# Side-chain swaps in a minibinder against Hcp

The target was the type VI secretion system tube protein Hcp from Nitrospinaceae.

Target sequence: MAGDMYMEIDGIKGESTDKDHKGWFEIHSYSFAANQPAAATRSTAGGATVERVYLSDFSVTKSMDIGTPDIASACCTGRALKKITISCWRSDTTSAKPTPIEYIKYVLSDAIITNYSVSGGAGDIPNESISFNYAKITWNYLPQKEGGGGKEGNKESGWDLFKNEAV

Starting binder: GDESFRELFEVFYEVMLEAAKEGISFALRADHENRRFIITARNPNGGAVRLVFDEELVRRIRRKRFTREEAERLFRRLLREVRRARS

Structure prediction before any mutation:
Amino acid sequence: MAGDMYMEIDGIKGESTDKDHKGWFEIHSYSFAANQPAAATRSTAGGATVERVYLSDFSVTKSMDIGTPDIASACCTGRALKKITISCWRSDTTSAKPTPIEYIKYVLSDAIITNYSVSGGAGDIPNESISFNYAKITWNYLPQKEGGGGKEGNKESGWDLFKNEAV
Amino acid sequence: GDESFRELFEVFYEVMLEAAKEGISFALRADHENRRFIITARNPNGGAVRLVFDEELVRRIRRKRFTREEAERLFRRLLREVRRARS
């Protein structure tokens, strides 16, 4: 079941009034991927090839809001953003009383905004797409226990692109 | 960020709201190596127009030598051109 998703951009304020995410952005979606380039590994030269894992830019979508001029400006100036946090929530269905839980959190470190786009359509508020390039990404996933009660413990993963190694 | 760029994009925000009603989209892409950025406007029929903020204009904006009136004229011109553009 879809829940709320929030984004914090260090130094840029959004419009969220959520008690735990005041001044954050409310986002509609996110995406990223990890790839190993196959063409570089097909060399017949016989030498060792140092391959970097390529992670796609991290992309989000949201409605235009008060933060839009700052986001566009940051894109144009190449402004360094120390930290970007994406926090994803759902109801905890294993308790007798549904309560919000954060089931995944992404943190991007040393990021820049590489692309900003906006499109309109039906309705009054345009939709925006923002892409981030980053030096490091980590995420924590909280699996939901089958059969009730509590969290299993966080599972942290990540990649440091400058060191080309797992976190 | 830069206050002058924020003010520029406040003007652009108003143009984007008007253009969205007509299905016109915009993409902003920075070319940091050349210290410029590009705004591409695209109409629903596939026509597109690019507006390039070259290094000289970027410098003018940063130094507050690009007025709100100039920004509005520039973005209004972009809107007129994309309305006419053919694929």

Every structure and binding outcome described here was predicted by computation, not measured.

Trial 1. The swaps F5L, F9V and M16L were made together in the binder's first helix. F5 had rested on target S73 and T77, F9 on P69, A72, S73 and C76, and M16 on M64 and V118. The variant lost predicted affinity, so the starting design remained the template for further swaps. It could not be placed reliably on the target. Shrinking both aromatic residues may have removed too much nonpolar surface, but no single swap could be blamed.

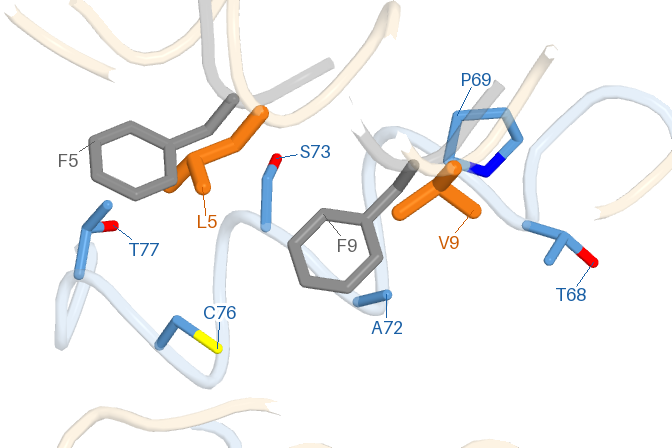
F9V and F5L near target P69, A72, S73, C76 and T77, with old side chains gray, new ones orange and target residues blue. Throughout, dashed lines are the polar contacts of just the one model drawn; only those that persist from model to model count as bonds in the text.

Trial 2. A27N changed a residue in the binder's first strand that only grazed target Y116 and S117. Predicted affinity improved over the template, and N27 was carried forward. The new amide hydrogen-bonded to target N115 and S117. Its neighbors F26 and L28 already paired with the backbone of this target strand, so asparagine probably reinforced that pairing with side-chain bonds that alanine could not make.

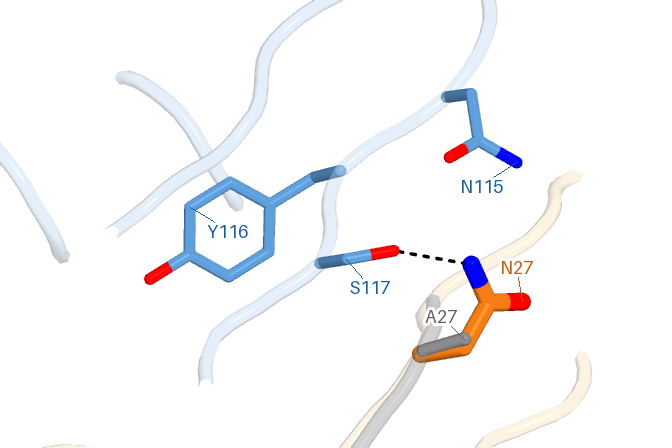
A27N beside target N115, Y116 and S117.

Trial 3. F5Y added a hydroxyl to the first-helix ring lying against target T77. The effect on predicted binding was negative, and F5 stayed. Tyrosine touched both C76 and T77, but binder R6 no longer nestled against target D70. The longer, more polar side chain may have nudged this end of the helix out of position.

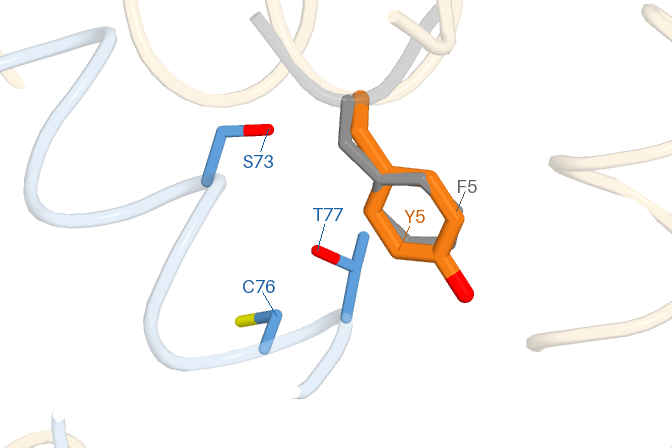
F5Y with target S73, C76 and T77.

Trial 4. A20T enlarged a residue late in the first helix, where alanine touched target P126. The variant gained predicted affinity and became the template. Threonine kept the P126 contact and also reached target S119. Its short, branched side chain probably filled a gap that alanine had left open.

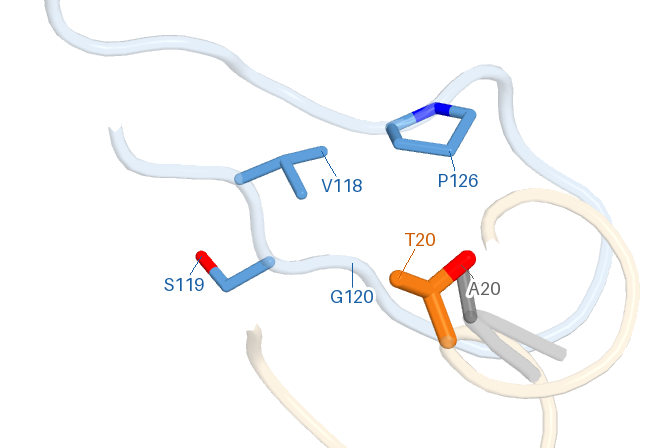
A20T near target V118, S119, G120 and P126.

Trial 5. R6H replaced a first-helix arginine that leaned on target D70 and formed a salt bridge with it. Predicted affinity held at about the template's level, and R6 was kept. Histidine hydrogen-bonded to D70, while binder F5 lost touch with target S73. A polar partner for the aspartate seemed sufficient, even without a full positive charge.

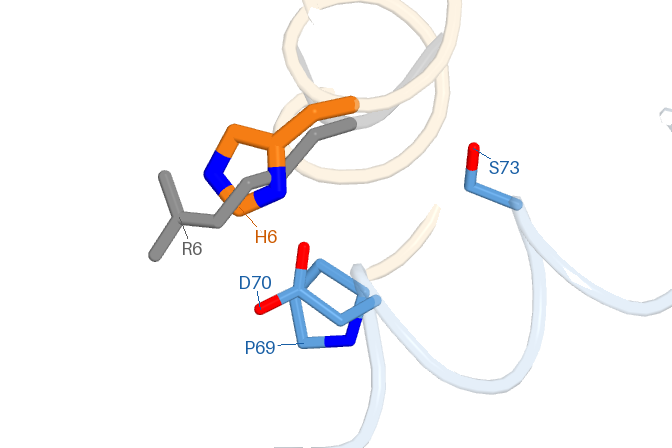
R6H with target P69, D70 and S73.

Trial 6. M16F put an aromatic ring in the first helix where methionine lay against target M64 and V118. The effect on predicted binding was strongly negative, and the swap was dropped. F16 made no consistent contact with the target. Binder L17 came away from M64 and T20 from S119, although F5 gained C76 and Y13 gained contact and a hydrogen bond with Y116. The rigid ring apparently did not fit where the flexible methionine had, shifting the helix.

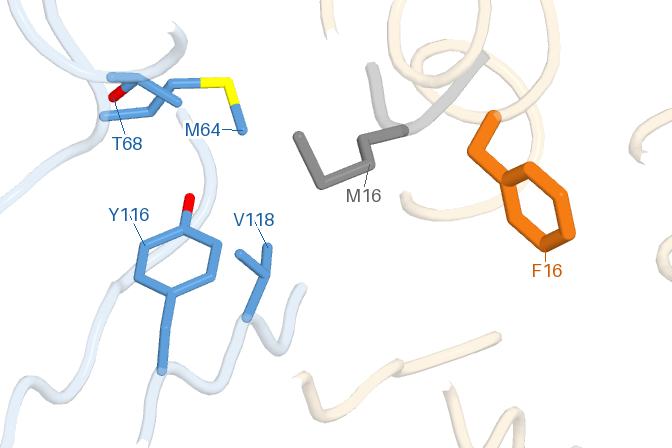
M16F near target M64, T68, Y116 and V118.

Trial 7. L28Y altered a first-strand leucine that touched target A72, C76 and Y116 and shared a backbone hydrogen bond with Y116. The variant showed a loss of predicted affinity, so L28 remained. Tyrosine preserved all those interactions, though binder F5 parted from target S73. The contacts did not clearly explain the loss, but a large ring with a polar tip may have crowded this mostly nonpolar site.

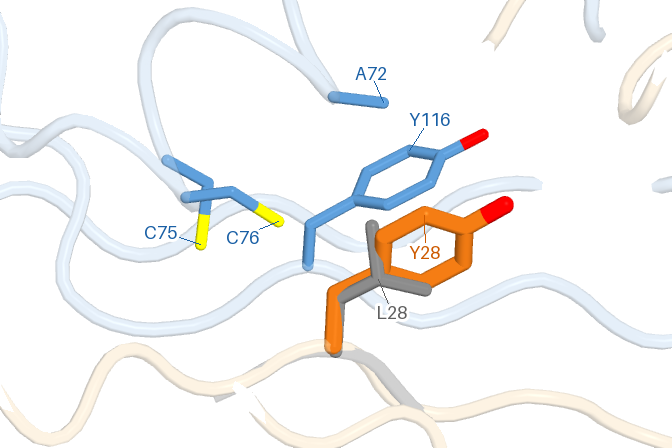
L28Y among target A72, C75, C76 and Y116.

Trial 8. M16H placed a polar ring at the methionine touching target M64 and V118. Predicted affinity fell far below the template's, and M16 stayed. Histidine reached M64 but not V118. Binder Y13 lost P69, L17 lost M64, and N27 lost a hydrogen bond to the Y116 backbone, while F5 picked up C76 and A30 picked up C75. Together with M16F, this suggested that the site accommodated a pliable chain much better than a ring, polar or not.

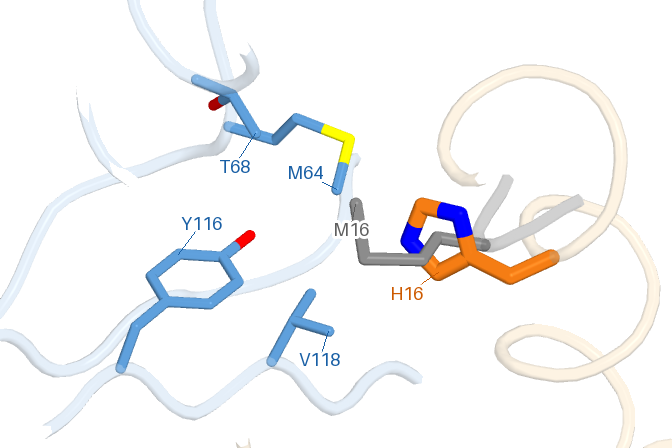
M16H near target M64, T68, Y116 and V118.

Trial 9. F26L shrank a first-strand residue that covered target V118 and hydrogen-bonded to it backbone to backbone. The modelled effect on binding was negative, and the template was unchanged. Leucine kept both interactions, and binder A30 gained target C75, so the contacts alone did not account for the result. The broader phenylalanine may have buried V118 more fully or better supported the binder's own core.

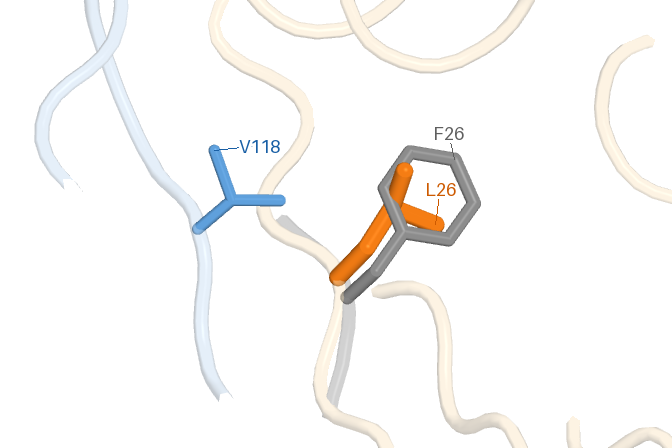
F26L beside target V118.

Trial 10. F5I exchanged the ring resting on target S73 and T77 for a branched aliphatic side chain. The outcome was a gain in predicted affinity, and I5 entered the template. Isoleucine touched the same residues, so no new partner explained the gain. Since tyrosine had done worse here, a compact nonpolar group probably sat more comfortably against the target helix.

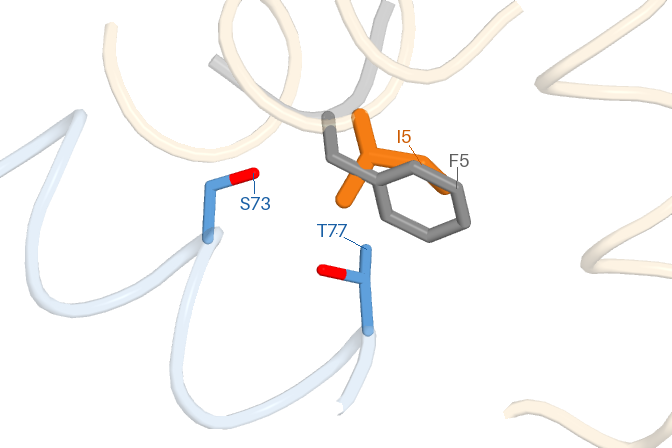
F5I with target S73 and T77.

Trial 11. T20Q lengthened the helix residue in contact with target S119 and P126. Predicted affinity dropped steeply against the template, which kept T20. Glutamine still touched P126 and hydrogen-bonded to the backbone of target D124, but gave up S119. Elsewhere, binder H32 settled against G78 and bonded to the backbones of C75 and G78. These new hydrogen bonds did not compensate, perhaps because glutamine was too long to fit snugly.

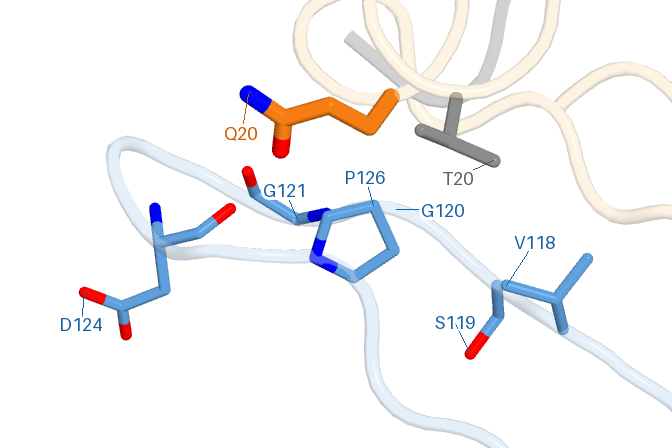
T20Q near target S119, G121, D124 and P126.

Trial 12. T20S removed the methyl group from the same threonine, which spanned target S119 and P126. The effect on computed binding was negative, and T20 was again retained. Serine kept P126 and made a backbone-to-backbone hydrogen bond with target G121, but missed S119. Alanine, serine and glutamine all lacked that contact and all fared worse, suggesting that threonine's branched shape mattered more than a hydroxyl alone.

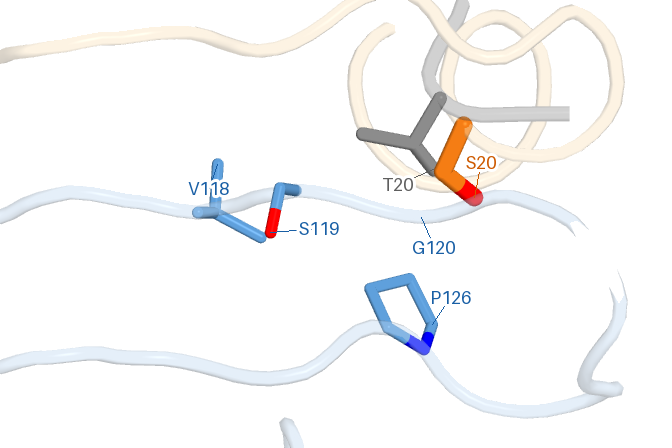
T20S near target V118, S119, G120 and P126.

Trial 13. F9M, K21R and K64R were introduced together. In the first helix, F9 lay against target P69, A72, S73 and C76, and K21 just brushed G121 and A122. Binder K64, in a loop, made no lasting target contact. The variant gained predicted affinity, and all three swaps joined the template. M9 kept phenylalanine's partners, neither arginine engaged the target consistently, and binder I5 and M16 newly reached C76 and Y116, respectively. A flexible methionine may have let the helix settle closer, but no trial separated its contribution from those of the arginines.

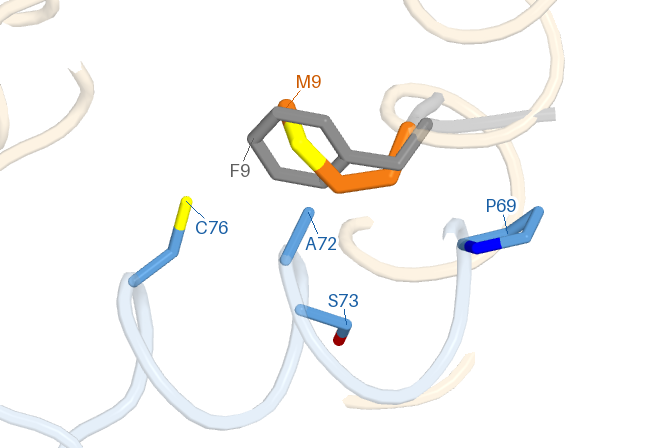
F9M among target P69, A72, S73 and C76.

Trial 14. S25E put a longer, negatively charged side chain on the first strand, where serine touched target S119. Predicted affinity declined relative to the template, so S25 stayed. Glutamate still touched S119, while binder A30 lost target C76. With no salt bridge gained, the carboxylate may have paid a price for shedding water at the interface.

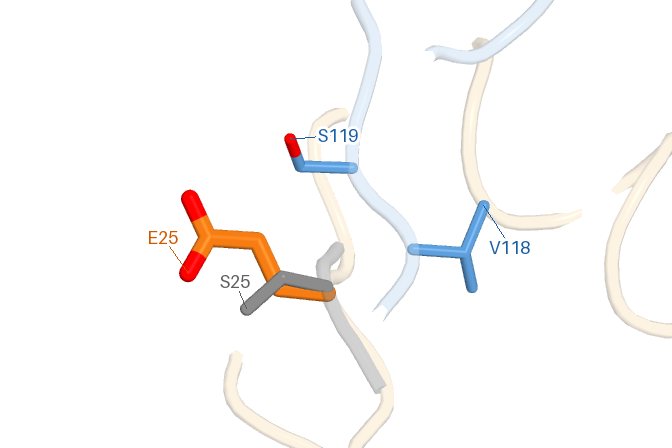
S25E beside target V118 and S119.

Trial 15. L28I moved the branch point of the leucine that met target A72, C75, C76 and Y116. The predicted effect on binding was neutral, and L28 was left in place. Isoleucine kept those contacts and the backbone bond to Y116, although binder I5 and A30 both lost C76. Set beside L28Y, this suggested that size and nonpolar character mattered more here than exact branching.

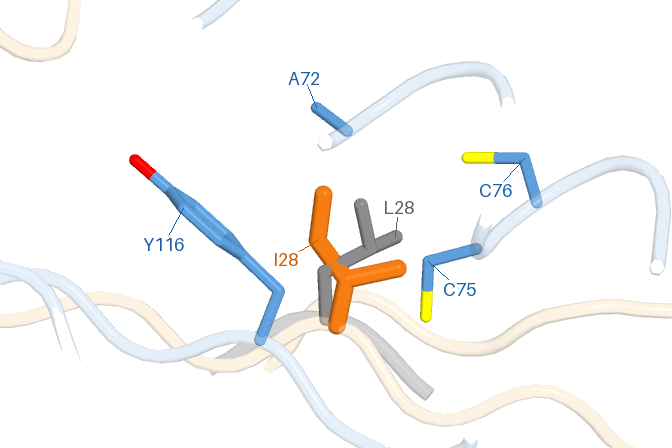
L28I among target A72, C75, C76 and Y116.

Trial 16. E55P changed a residue in the binder's second helix that had no persistent contact with the target. The variant's predicted affinity was on a par with the template's, and E55 was kept. Proline did not engage the target either. It can disrupt helices, but any local effect apparently did not reach the interface.

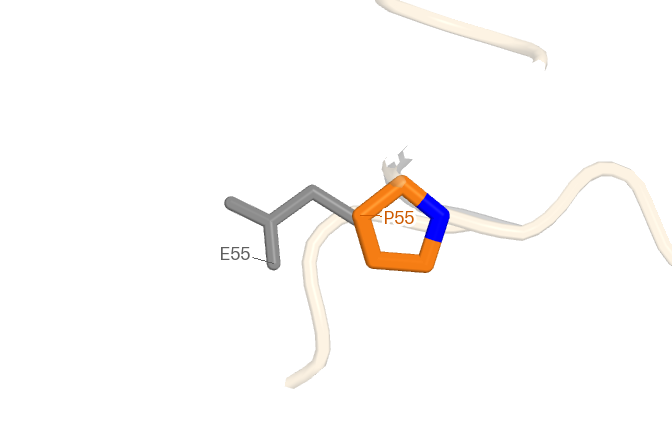
E55P, with no target residue close enough to be drawn.

The best design overall was the template from trial 13, carrying F5I, F9M, A20T, K21R, A27N and K64R. It was predicted to bind far better than the starting design, with a confidently modelled interface.

Final binder: GDESIRELMEVFYEVMLEATREGISFNLRADHENRRFIITARNPNGGAVRLVFDEELVRRIRRRRFTREEAERLFRRLLREVRRARS

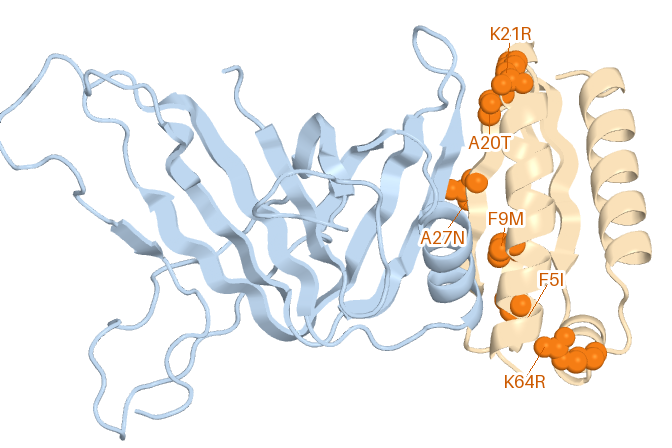
The final complex, with the target pale blue, the binder pale orange and side chains that differ from the start shown as orange spheres.

The predictions favored a binder that laid a helix across the target's helical surface and paired a strand with target N115 to S119. On the helix, they favored compact, nonpolar I5 against target S73, C76 and T77, and arginine or histidine at position 6 facing D70. M9 covered P69, A72, S73 and C76, though it was only tested alongside other swaps. Flexible M16 suited target M64, Y116 and V118, and short, branched T20 suited S119 and P126. Y13 and L17, which were never varied, also lay against M64.

On the strand, the predictions favored small S25, aromatic F26 over target V118, N27 hydrogen-bonding to N115 and S117, and leucine or isoleucine at position 28, with the backbones of residues 26 and 28 bonded to the target. They weighed most heavily against rings at position 16 and glutamine at 20. They also disfavored tyrosine at 5 or 28, serine at 20, glutamate at 25, leucine at 26, and the combination of F5L, F9V and M16L.